# A nanobody against a DHH family phosphoesterase

The surface this nanobody covers takes in a helix, the strand after it, the start of the chain and a long loop. It belongs to a DHH family phosphoesterase from Gammaproteobacteria, possibly a single domain of the enzyme. All structures and effects described here come from computation, not experiment.

Target sequence: MIYVFGHQNPDSDSICSALVTADWLNMLGKFATPFRLGEITPETAFILQQAGVEAPRLLSEDLSGTSVWLVDFTDAEQGPPSLALSNICL

Starting nanobody: QVQLVETGGGLVQAGGSLRLSCAASGNISSFRNVGWFRQAPGKQRELVAAINRDGNTEYADSVKGRFTISRDNTKGSVYLQMNSLKPEDTAVYYCAAWGSTYYYYLNPYWGRGTQVTVSS

Here is the predicted structure of the unmutated complex.
């Protein structure tokens, strides 16, 4: 399973990129699920509501040994500490 | 809208077997992926097994060789055969469907869950 998520304190770009990237990976025949690392902003909630799309589920589990696909990341410190123990795919 | 209903949970002794079934009220074949997740008390929900439209499967390392997922698109059903059960397998088991071509299905659809309890 590939866990797809953006940085902590997510903005609209990181939330939408996680959703679209996970969908794209599933279309390629992978197993991917979108997540978020924190609460979404009111702006993001409005965008998702207008699109009729639910926000991704909050990821709070240990990422050790988990395959991850990072979207909208510029620094590994934007993620949880266990991210360093994961299998980062991109 | 898709509704998923799990059956086949219960209490079983260690070393025993259970077969979970998941029925969908909608067209489950429109999802690329179907699978089983579990959540033990105080833990996050984790993938147990998944199967895609092409028959490719993925299993959590902790269940490889003991659990088998199967999909019957004719009946619209998903099954999890659980053998050699251990107390560590005790959890609520959720059926999930995801990876649809319809935009409303970007997140997984979840069943209500069925309790599996493995006594030592």
């Amino acid at each position: 399973m590939i866990y797809v998520f953006g940085h902590q304190n997510p903005d609209s770009d990181s939330i939408c990129s996680a959703l679209v990237t996970a969908d794209w990976l599933n279309m390629l025949g992978k197993f991917a699920t979108p997540f978020r690392l924190g609460e979404i902003t009111p702006e993001t909630a409005f965008i998702l509501q207008q699109a009729g799309v639910e926000a991704p589920r909050l990821l709070s589990e240990d990422l050790s040994g988990t395959s991850v696909w990072l979207v909208d990341f510029t620094d590994a410190e934007q993620g949880p500490p266990s991210l360093a123990l994961s299998n980062i795919c991109l | 809208q898709v509704q998923l209903v799990e059956t086949g949970g219960g209490l079983v002794q260690a070393g025993g077997s259970l077969r979970l079934s998941c029925a969908a009220s909608g067209n489950i074949s429109s999802f690329r992926n179907v699978g089983w997740f579990r959540q033990a008390p105080g833990k996050q929900r984790e993938l147990v097994a998944a199967i895609n439209r092409d028959g490719n499967t993925e299993y959590a390392d902790s269940v490889k060789g003991r659990f088998t997922i199967s999909r019957d698109n004719t009946k619209g059903s998903v099954y999890l055969q659980m053998n050699s059960l251990k107390p560590e397998d005790t959890a609520v088991y959720y059926c999930a469907a995801w990876g649809s071509t319809y935009y409303y299905y970007l997140n997984p659809y979840w069943g209500r869950g069925t309790q599996v309890t493995v006594s030592s």

Numbering runs sequentially along each chain and follows no antibody scheme. Every replacement is in the binder, and each mutant is compared with its parent, the best design up to that point.

## 1. G99I + L106F

Could G99I + L106F give the binder a tighter predicted hold on the target?

Result: No, a looser hold is predicted. Both positions lie in CDR3. In the parent, G99 grazes target N26, while L106 rests against target L19, D23 and V53. The mutant cannot be placed reliably on the target. Both replacements add bulk, so crowding is plausible, but neither can be blamed alone. The starting design remains the parent.

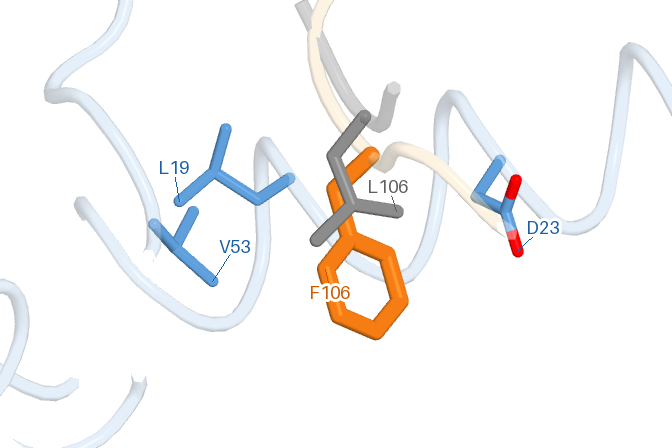
L106F beside target L19, D23 and V53, with the old side chain gray, the new one orange and target residues blue. In every panel, a dashed line is a polar contact in that particular model; some don't hold up in repeat predictions, and the text doesn't count them.

## 2. R32K + Y105N

How would you characterise the predicted binding outcome of R32K + Y105N?

Result: Improved binding is predicted. In CDR1, R32 lies against target M27; lysine keeps the positive charge and reaches target N26 as well. In CDR3, Y105 has no consistent partner, whereas the smaller asparagine meets target E54.

Nearby, binder Y104 gains a backbone-to-backbone hydrogen bond with target E54 as binder N107 loses its own bond to that residue. Binder W98 picks up target F31, and binder L106 leaves target D23. CDR3 appears to settle differently, though the credit cannot be divided. Both replacements carry forward.

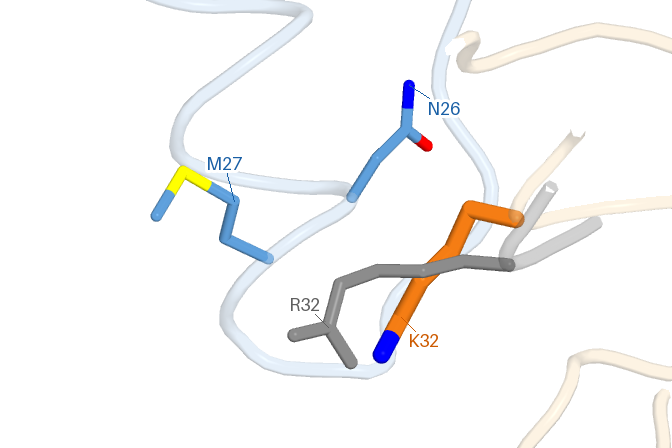
R32K with target N26 and M27.

## 3. T57V + E58M + N105Y

Would T57V + E58M + N105Y be expected to bind more weakly than the parent, or more strongly?

Result: Much more weakly, most likely, and no dependable binding arrangement emerges. In the parent's CDR2, T57 only brushes target F31, while E58 lies against that ring and hydrogen-bonds to the backbone of target M1. Methionine is a poor substitute for a carboxylate as an acceptor. N105Y also removes the CDR3 asparagine that meets target E54, so there is more than one possible cause. The parent stays.

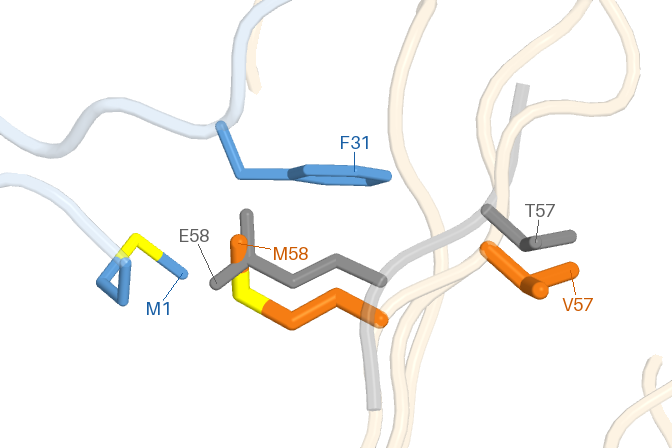
E58M and T57V with target M1 and F31.

## 4. N33T

Does N33T improve predicted binding, or is it a liability?

Result: It is a serious liability in the prediction, leaving the binder without a credible placement. In the parent, N33 of CDR1 hydrogen-bonds to target N26 and lies against target F31. Threonine is also polar, but it is shorter and branches next to the backbone, so it probably cannot fill both roles. The loss belongs to this single replacement, which is dropped.

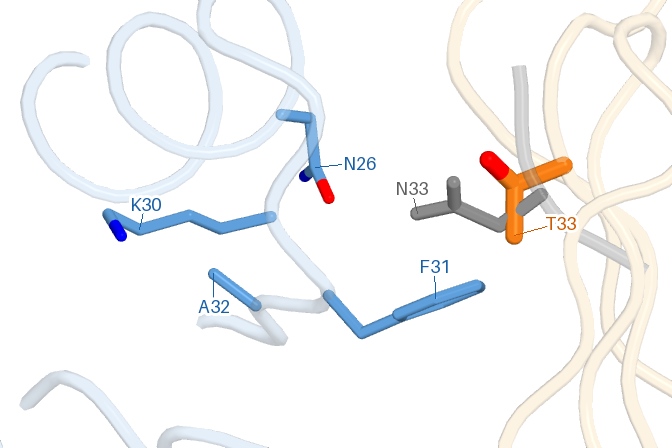
N33T among target N26, K30, F31 and A32.

## 5. L106G

Might L106G be expected to bind the target more poorly?

Result: No; it is predicted to bind better. The parent's CDR3 leucine sits against target L19 and P34. Glycine gives up that side-chain packing and forms a backbone-to-backbone hydrogen bond with target L19.

The binder shifts as well. Its K32 now bonds to the backbone of target M27, and the backbones of its R45 and S100 bond to target R57 and D23, respectively. Lost in exchange are the contacts of binder K32 with target N26, binder F37 with target M1, and binder Q44 with target D62. Removing the side chain seems to let CDR3 lie closer to the helix. L106G carries forward.

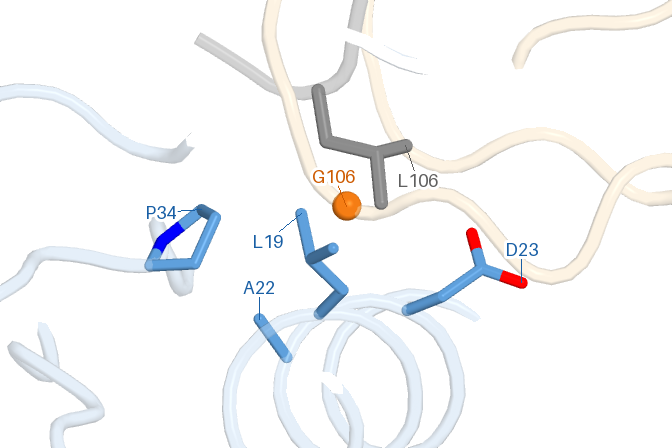
L106G with target L19, A22, D23 and P34.

## 6. G106I + N107R

Could G106I + N107R tighten the modelled hold on the target?

Result: No, the modelled hold is far looser, with no trustworthy complex. In the parent, these CDR3 neighbours hydrogen-bond to the target's backbone, G106 at L19 and N107 at E54. Branched isoleucine may obstruct the close approach to the helix, and long, charged arginine may fit poorly where a compact amide sits. Their effects cannot be separated, and neither is kept.

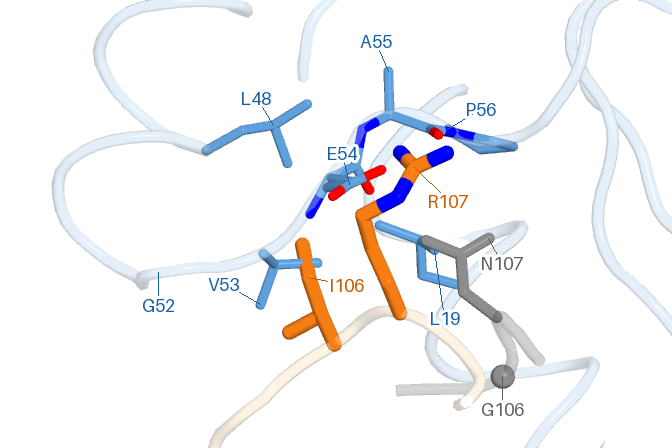
N107R and G106I, laid onto the parent's pose, near target L19, V53, E54 and A55.

## 7. N105V + P108H

What binding outcome is predicted for N105V + P108H?

Result: Severely impaired binding is predicted. In the parent's CDR3, N105 now rests on target V53, but valine only skims target V53 and D23. Binder P108 is marginal at target T33, and histidine remains marginal there and at target P34 and E54.

The hydrogen bonds from binder K32 to target M27 and from binder S100 to target D23 disappear. Binder Q44 gains a bond to target S60, but binder R45 comes near the like charge of target R57. The damage seems to spread beyond the replaced positions. The parent is retained.

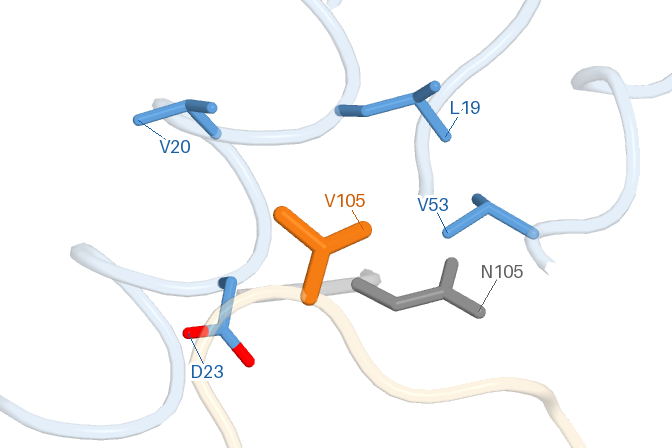
N105V with target L19, V20, D23 and V53.

## 8. N33F

Is N33F predicted to bind more weakly than the parent, or more strongly?

Result: Far more weakly, in all likelihood; the model finds no convincing fit. A ring in CDR1 might seem a good partner for target F31, but phenylalanine is much larger than asparagine and cannot make its hydrogen bond to target N26. Together with N33T, this suggests that the position needs both the size and the amide of asparagine. N33 stays.

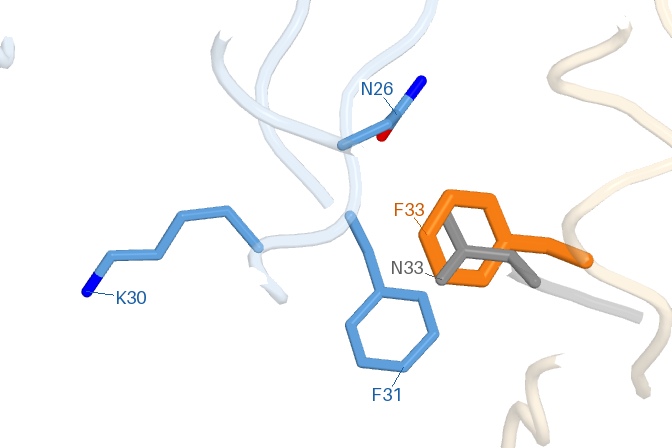
N33F with target N26, K30 and F31.

## 9. T57D + G106R

In the model, does T57D + G106R improve binding, or is it a liability?

Result: The pair is a predicted liability. Position 57 in CDR2 hardly meets target F31 as either threonine or aspartate. In CDR3, R106 lies against target L19 and D23 and forms a salt bridge with D23, in place of glycine's backbone bond to L19.

The bonds that binder K32, R45 and S100 gained with L106G vanish, and the contacts lost then return. This suggests that a side chain at 106 pushes the binder back toward its earlier position, at a cost the salt bridge does not repay. T57D may contribute too. Neither replacement is kept.

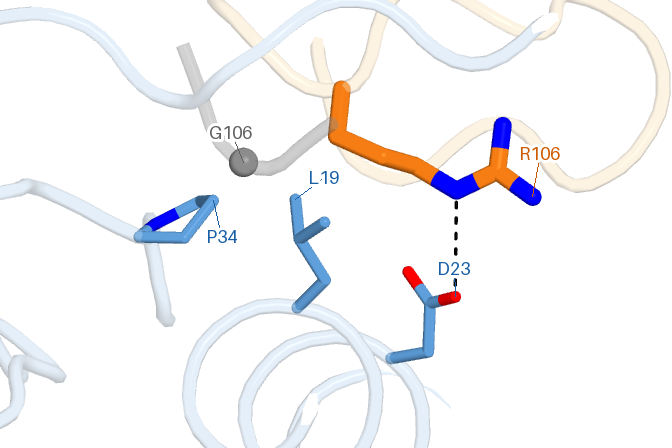
G106R with target L19, D23 and P34, the old binder laid onto the new pose.

## 10. N56M + T57I + Y103D

Might N56M + T57I + Y103D be expected to bind more poorly?

Result: No; better binding is expected. In CDR2, N56 only skirts target G29 and F31, whereas methionine settles against F31, a natural pairing of a flexible nonpolar chain with an aromatic ring. Binder position 57 stays at the fringe of that ring.

In CDR3, Y103 has no regular contact, and aspartate only grazes target D23, a like charge that offers no obvious benefit. Neighbouring binder Y104 gains packing against target V20. The added nonpolar contacts may explain the gain, but no replacement is tested alone. All three carry forward.

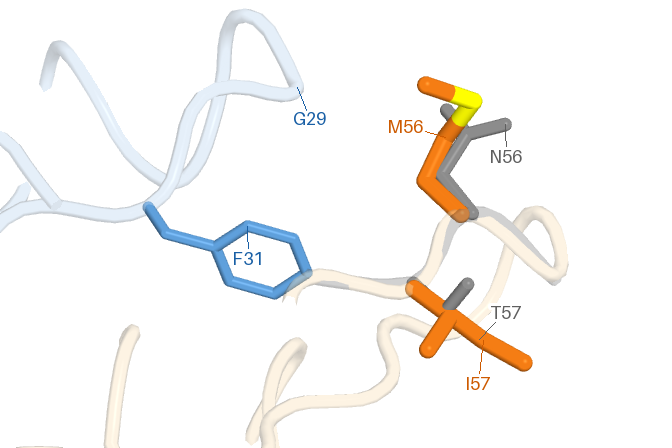
N56M and T57I with target G29 and F31.

## 11. K32R + N105Y + G106L

Could K32R + N105Y + G106L give a tighter computed hold on the target?

Result: No, a much looser hold is computed. These replacements restore starting residues in CDR1 and CDR3. R32 still lies against target M27, but bonds to the backbone of target N26 instead of M27. Y105 trades target V53 for packing and a hydrogen bond at target E54. L106 meets target L19 and D23 without glycine's backbone bond.

Binder Y104 leaves target V20, binder Q44 loses its bond to the backbone of target S60, and binder R45 exchanges its bond to target R57 for a close approach of like charges. The larger residues find partners, apparently at the expense of the overall fit. The parent stands.

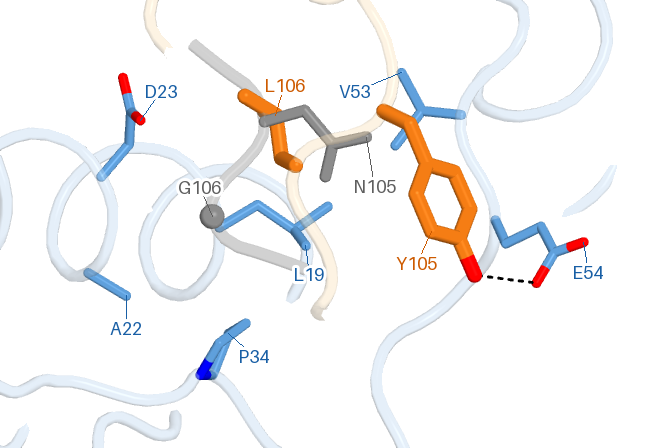
G106L and N105Y with target L19, D23, P34, V53 and E54.

## 12. K32Y + I51V + D103L

How would you describe the computed binding outcome of K32Y + I51V + D103L?

Result: Binding is predicted to be heavily impaired. In CDR1, K32 both packs against target M27 and bonds to its backbone; tyrosine does neither and rests on target N26. Position 51 in CDR2 remains peripheral to target F31, as does position 103 in CDR3 to target D23. Binder Y104 also loses target V20. Losing lysine's grip on the helix is a plausible cause, though not an isolated one. The mutant is set aside.

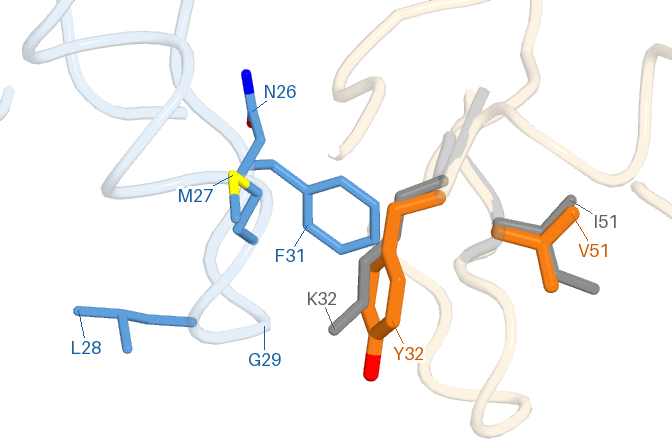
K32Y and I51V with target N26, M27 and F31.

## 13. S100Y + Y104D

Would S100Y + Y104D be expected to bind more weakly than the parent, or more strongly?

Result: Much more weakly, most likely, with no well-defined complex. In the parent's CDR3, the backbone of S100 bonds to target D23, and Y104 covers target V20. A bulky ring at 100 could disturb that backbone's position. Aspartate at 104 removes a nonpolar contact and adds negative charge near an acidic part of the helix. Either could be responsible, and the parent is unchanged.

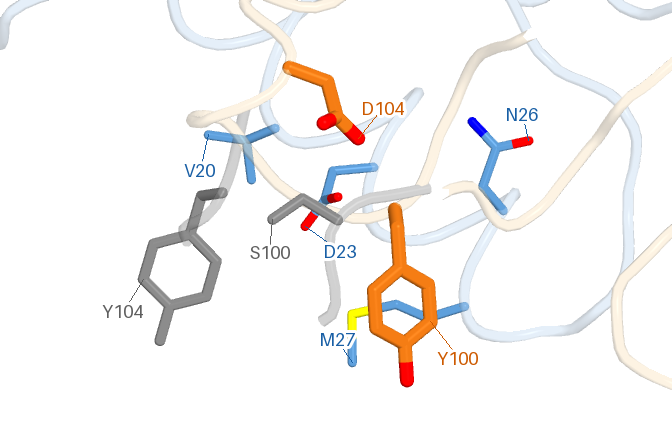
S100Y and Y104D with target V20, D23, N26 and M27.

## 14. G99H + G106F

Is G99H + G106F a predicted improvement, or a liability?

Result: It is a major predicted liability, and the binder's placement becomes uncertain. In the parent, G99 passes lightly over target D23, N26 and M27, while G106 bonds to target L19 through the backbone. Rings at both CDR3 positions probably demand more room than the helix leaves, although the pair cannot show which matters more. Both glycines stay.

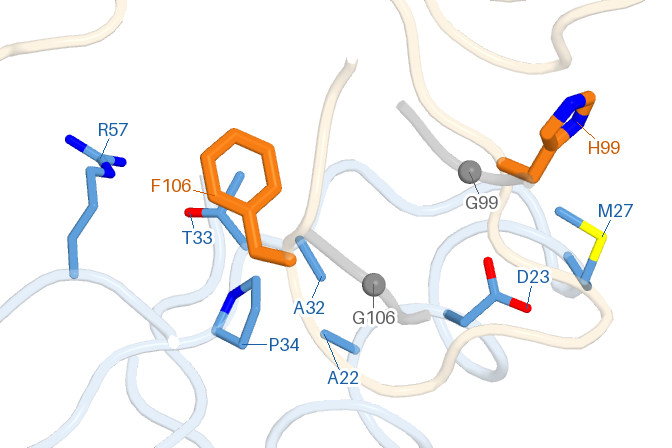
G106F and G99H, laid onto the parent's pose, near target A22, D23, M27 and P34.

## 15. W98Q + Y104I

Might W98Q + Y104I be expected to bind the target more poorly?

Result: Yes, far poorer binding is expected, and no reliable arrangement is found. In the parent's CDR3, W98 lies against target M1 and hydrogen-bonds to the backbone of target A32. Glutamine can donate a hydrogen bond but lacks the broad indole face. Isoleucine at 104 is nonpolar, yet may not reach target V20 as tyrosine does. Two aromatic contacts are changed at once, so neither takes the blame alone. The parent is kept.

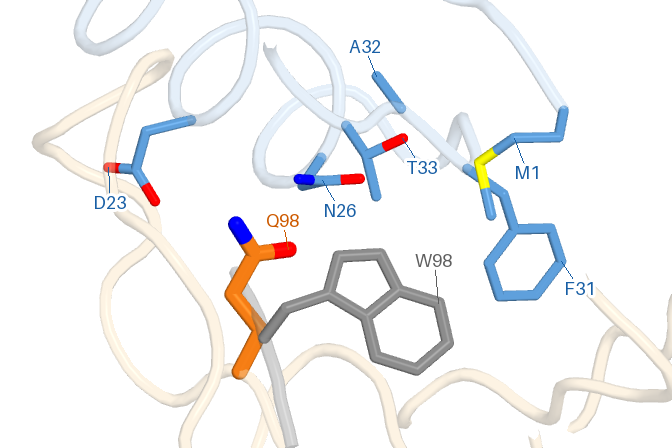
W98Q, laid onto the parent's pose, near target M1, F31 and A32.

## 16. G99A + T101A + G106L

Could G99A + T101A + G106L give the binder a tighter predicted hold?

Result: No, a far looser hold is predicted, without a credible docked position. All three lie in CDR3. Alanine adds a methyl group where G99 skims target D23, N26 and M27, while T101A trims a side chain that rests on target M27. G106L reverses the replacement that helped by itself, making it a likely contributor. None carries forward.

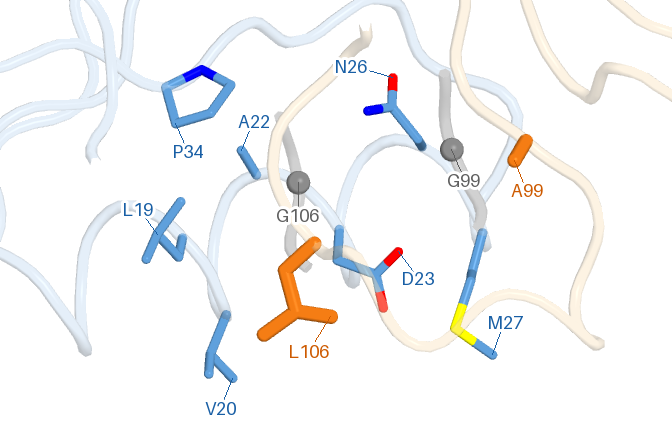
G106L and G99A with target L19, D23, N26, M27 and P34.

## 17. M56N + S100R + P108R

How would you characterise the modelled binding of M56N + S100R + P108R?

Result: Modelled binding is greatly impaired, and the complex is not placed with any certainty. M56N removes the CDR2 methionine lying on target F31. In CDR3, arginine at 100 might seem to suit target D23, but the parent's bond there comes from the backbone and needs no long side chain. P108 only brushes target T33 and P34, though its rigidity may help shape the loop. The cause is unresolved, and the parent stays.

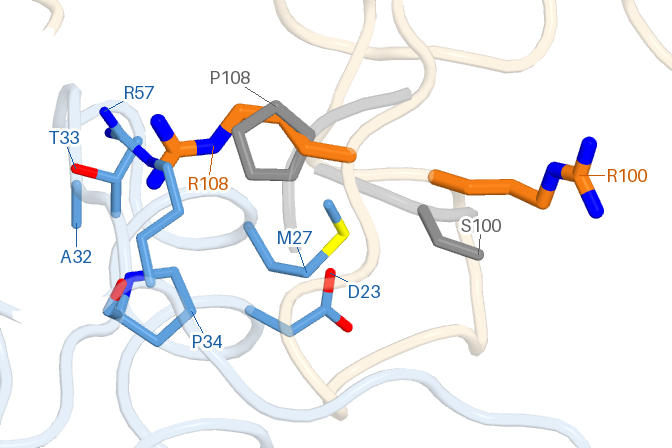
P108R and S100R, laid onto the parent's pose, near target D23, T33, P34 and R57.

## 18. M56N + E58D + N105Y

Would M56N + E58D + N105Y be predicted to bind more weakly than the parent, or more strongly?

Result: Far more weakly, most likely; no dependable complex emerges. In the parent's CDR2, M56 and E58 both lie against target F31, and E58 bonds to the backbone of target M1. Aspartate keeps the charge but may be too short for that bond. In CDR3, tyrosine displaces the asparagine resting on target V53. Every mutant that restores Y105 fares much worse, though always with other replacements present. This one is also dropped.

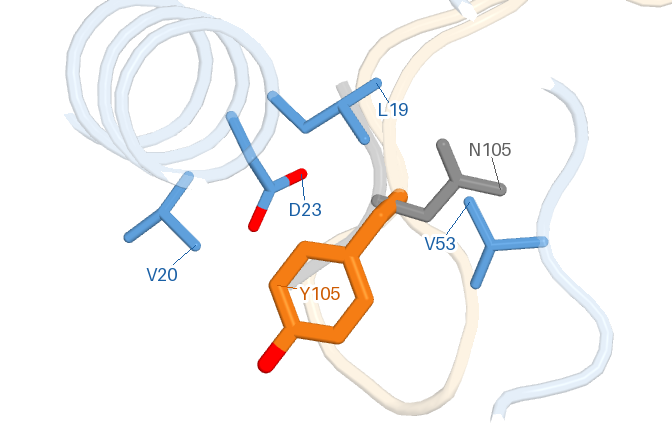
N105Y with target L19, V20, D23 and V53.

## The best design

The best design is mutant 10, which differs from the start by R32K + N56M + T57I + Y103D + Y105N + L106G. It is predicted to bind far better than the starting nanobody, and its interface is modelled with confidence.

Final sequence: QVQLVETGGGLVQAGGSLRLSCAASGNISSFKNVGWFRQAPGKQRELVAAINRDGMIEYADSVKGRFTISRDNTKGSVYLQMNSLKPEDTAVYYCAAWGSTYDYNGNPYWGRGTQVTVSS

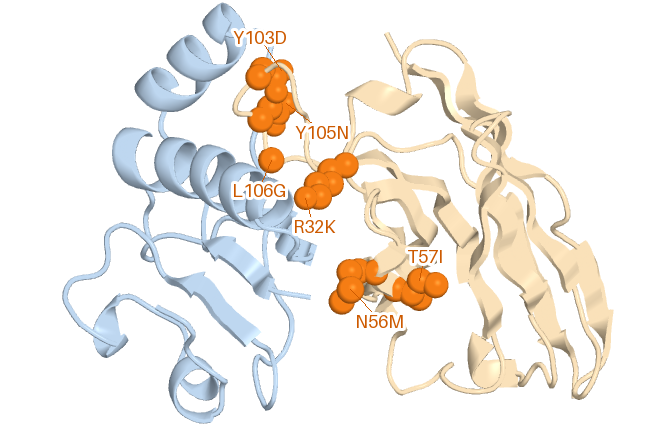
The whole final complex, with the target pale blue, the binder pale orange and the side chains that differ from the start as orange spheres.

## What this target wants from a binder

Along the target's helix, the predictions favor a close-lying CDR3 that bonds through its backbone, binder G106 to target L19 and binder S100 to target D23. Binder Y104 covers target V20, and binder T101 and K32 meet target M27, the lysine also bonding to its backbone. The evidence is clearest for glycine at 106 and for asparagine at 33, which bridges target N26 and F31, because both positions are tested alone.

Around target F31 and M1, the favored design offers packing from binder A50, N52, M56 and L47. Binder E58 supplies a long acidic side chain and binder W98 a large aromatic one, each combining packing with a hydrogen bond to the target's backbone. Along the target's long loop, compact amides at binder 105 and 107 meet V53 and E54, while framework Q44, R45 and W110 cover the stretch from target R57 to E61.

The predictions argue against a side chain at binder 106, even one that forms a salt bridge, and against threonine or phenylalanine at 33. On the weaker evidence of combined replacements, they also disfavor added bulk at 99, 100 and 108, tyrosine at 105, and giving up K32, E58, W98 or Y104.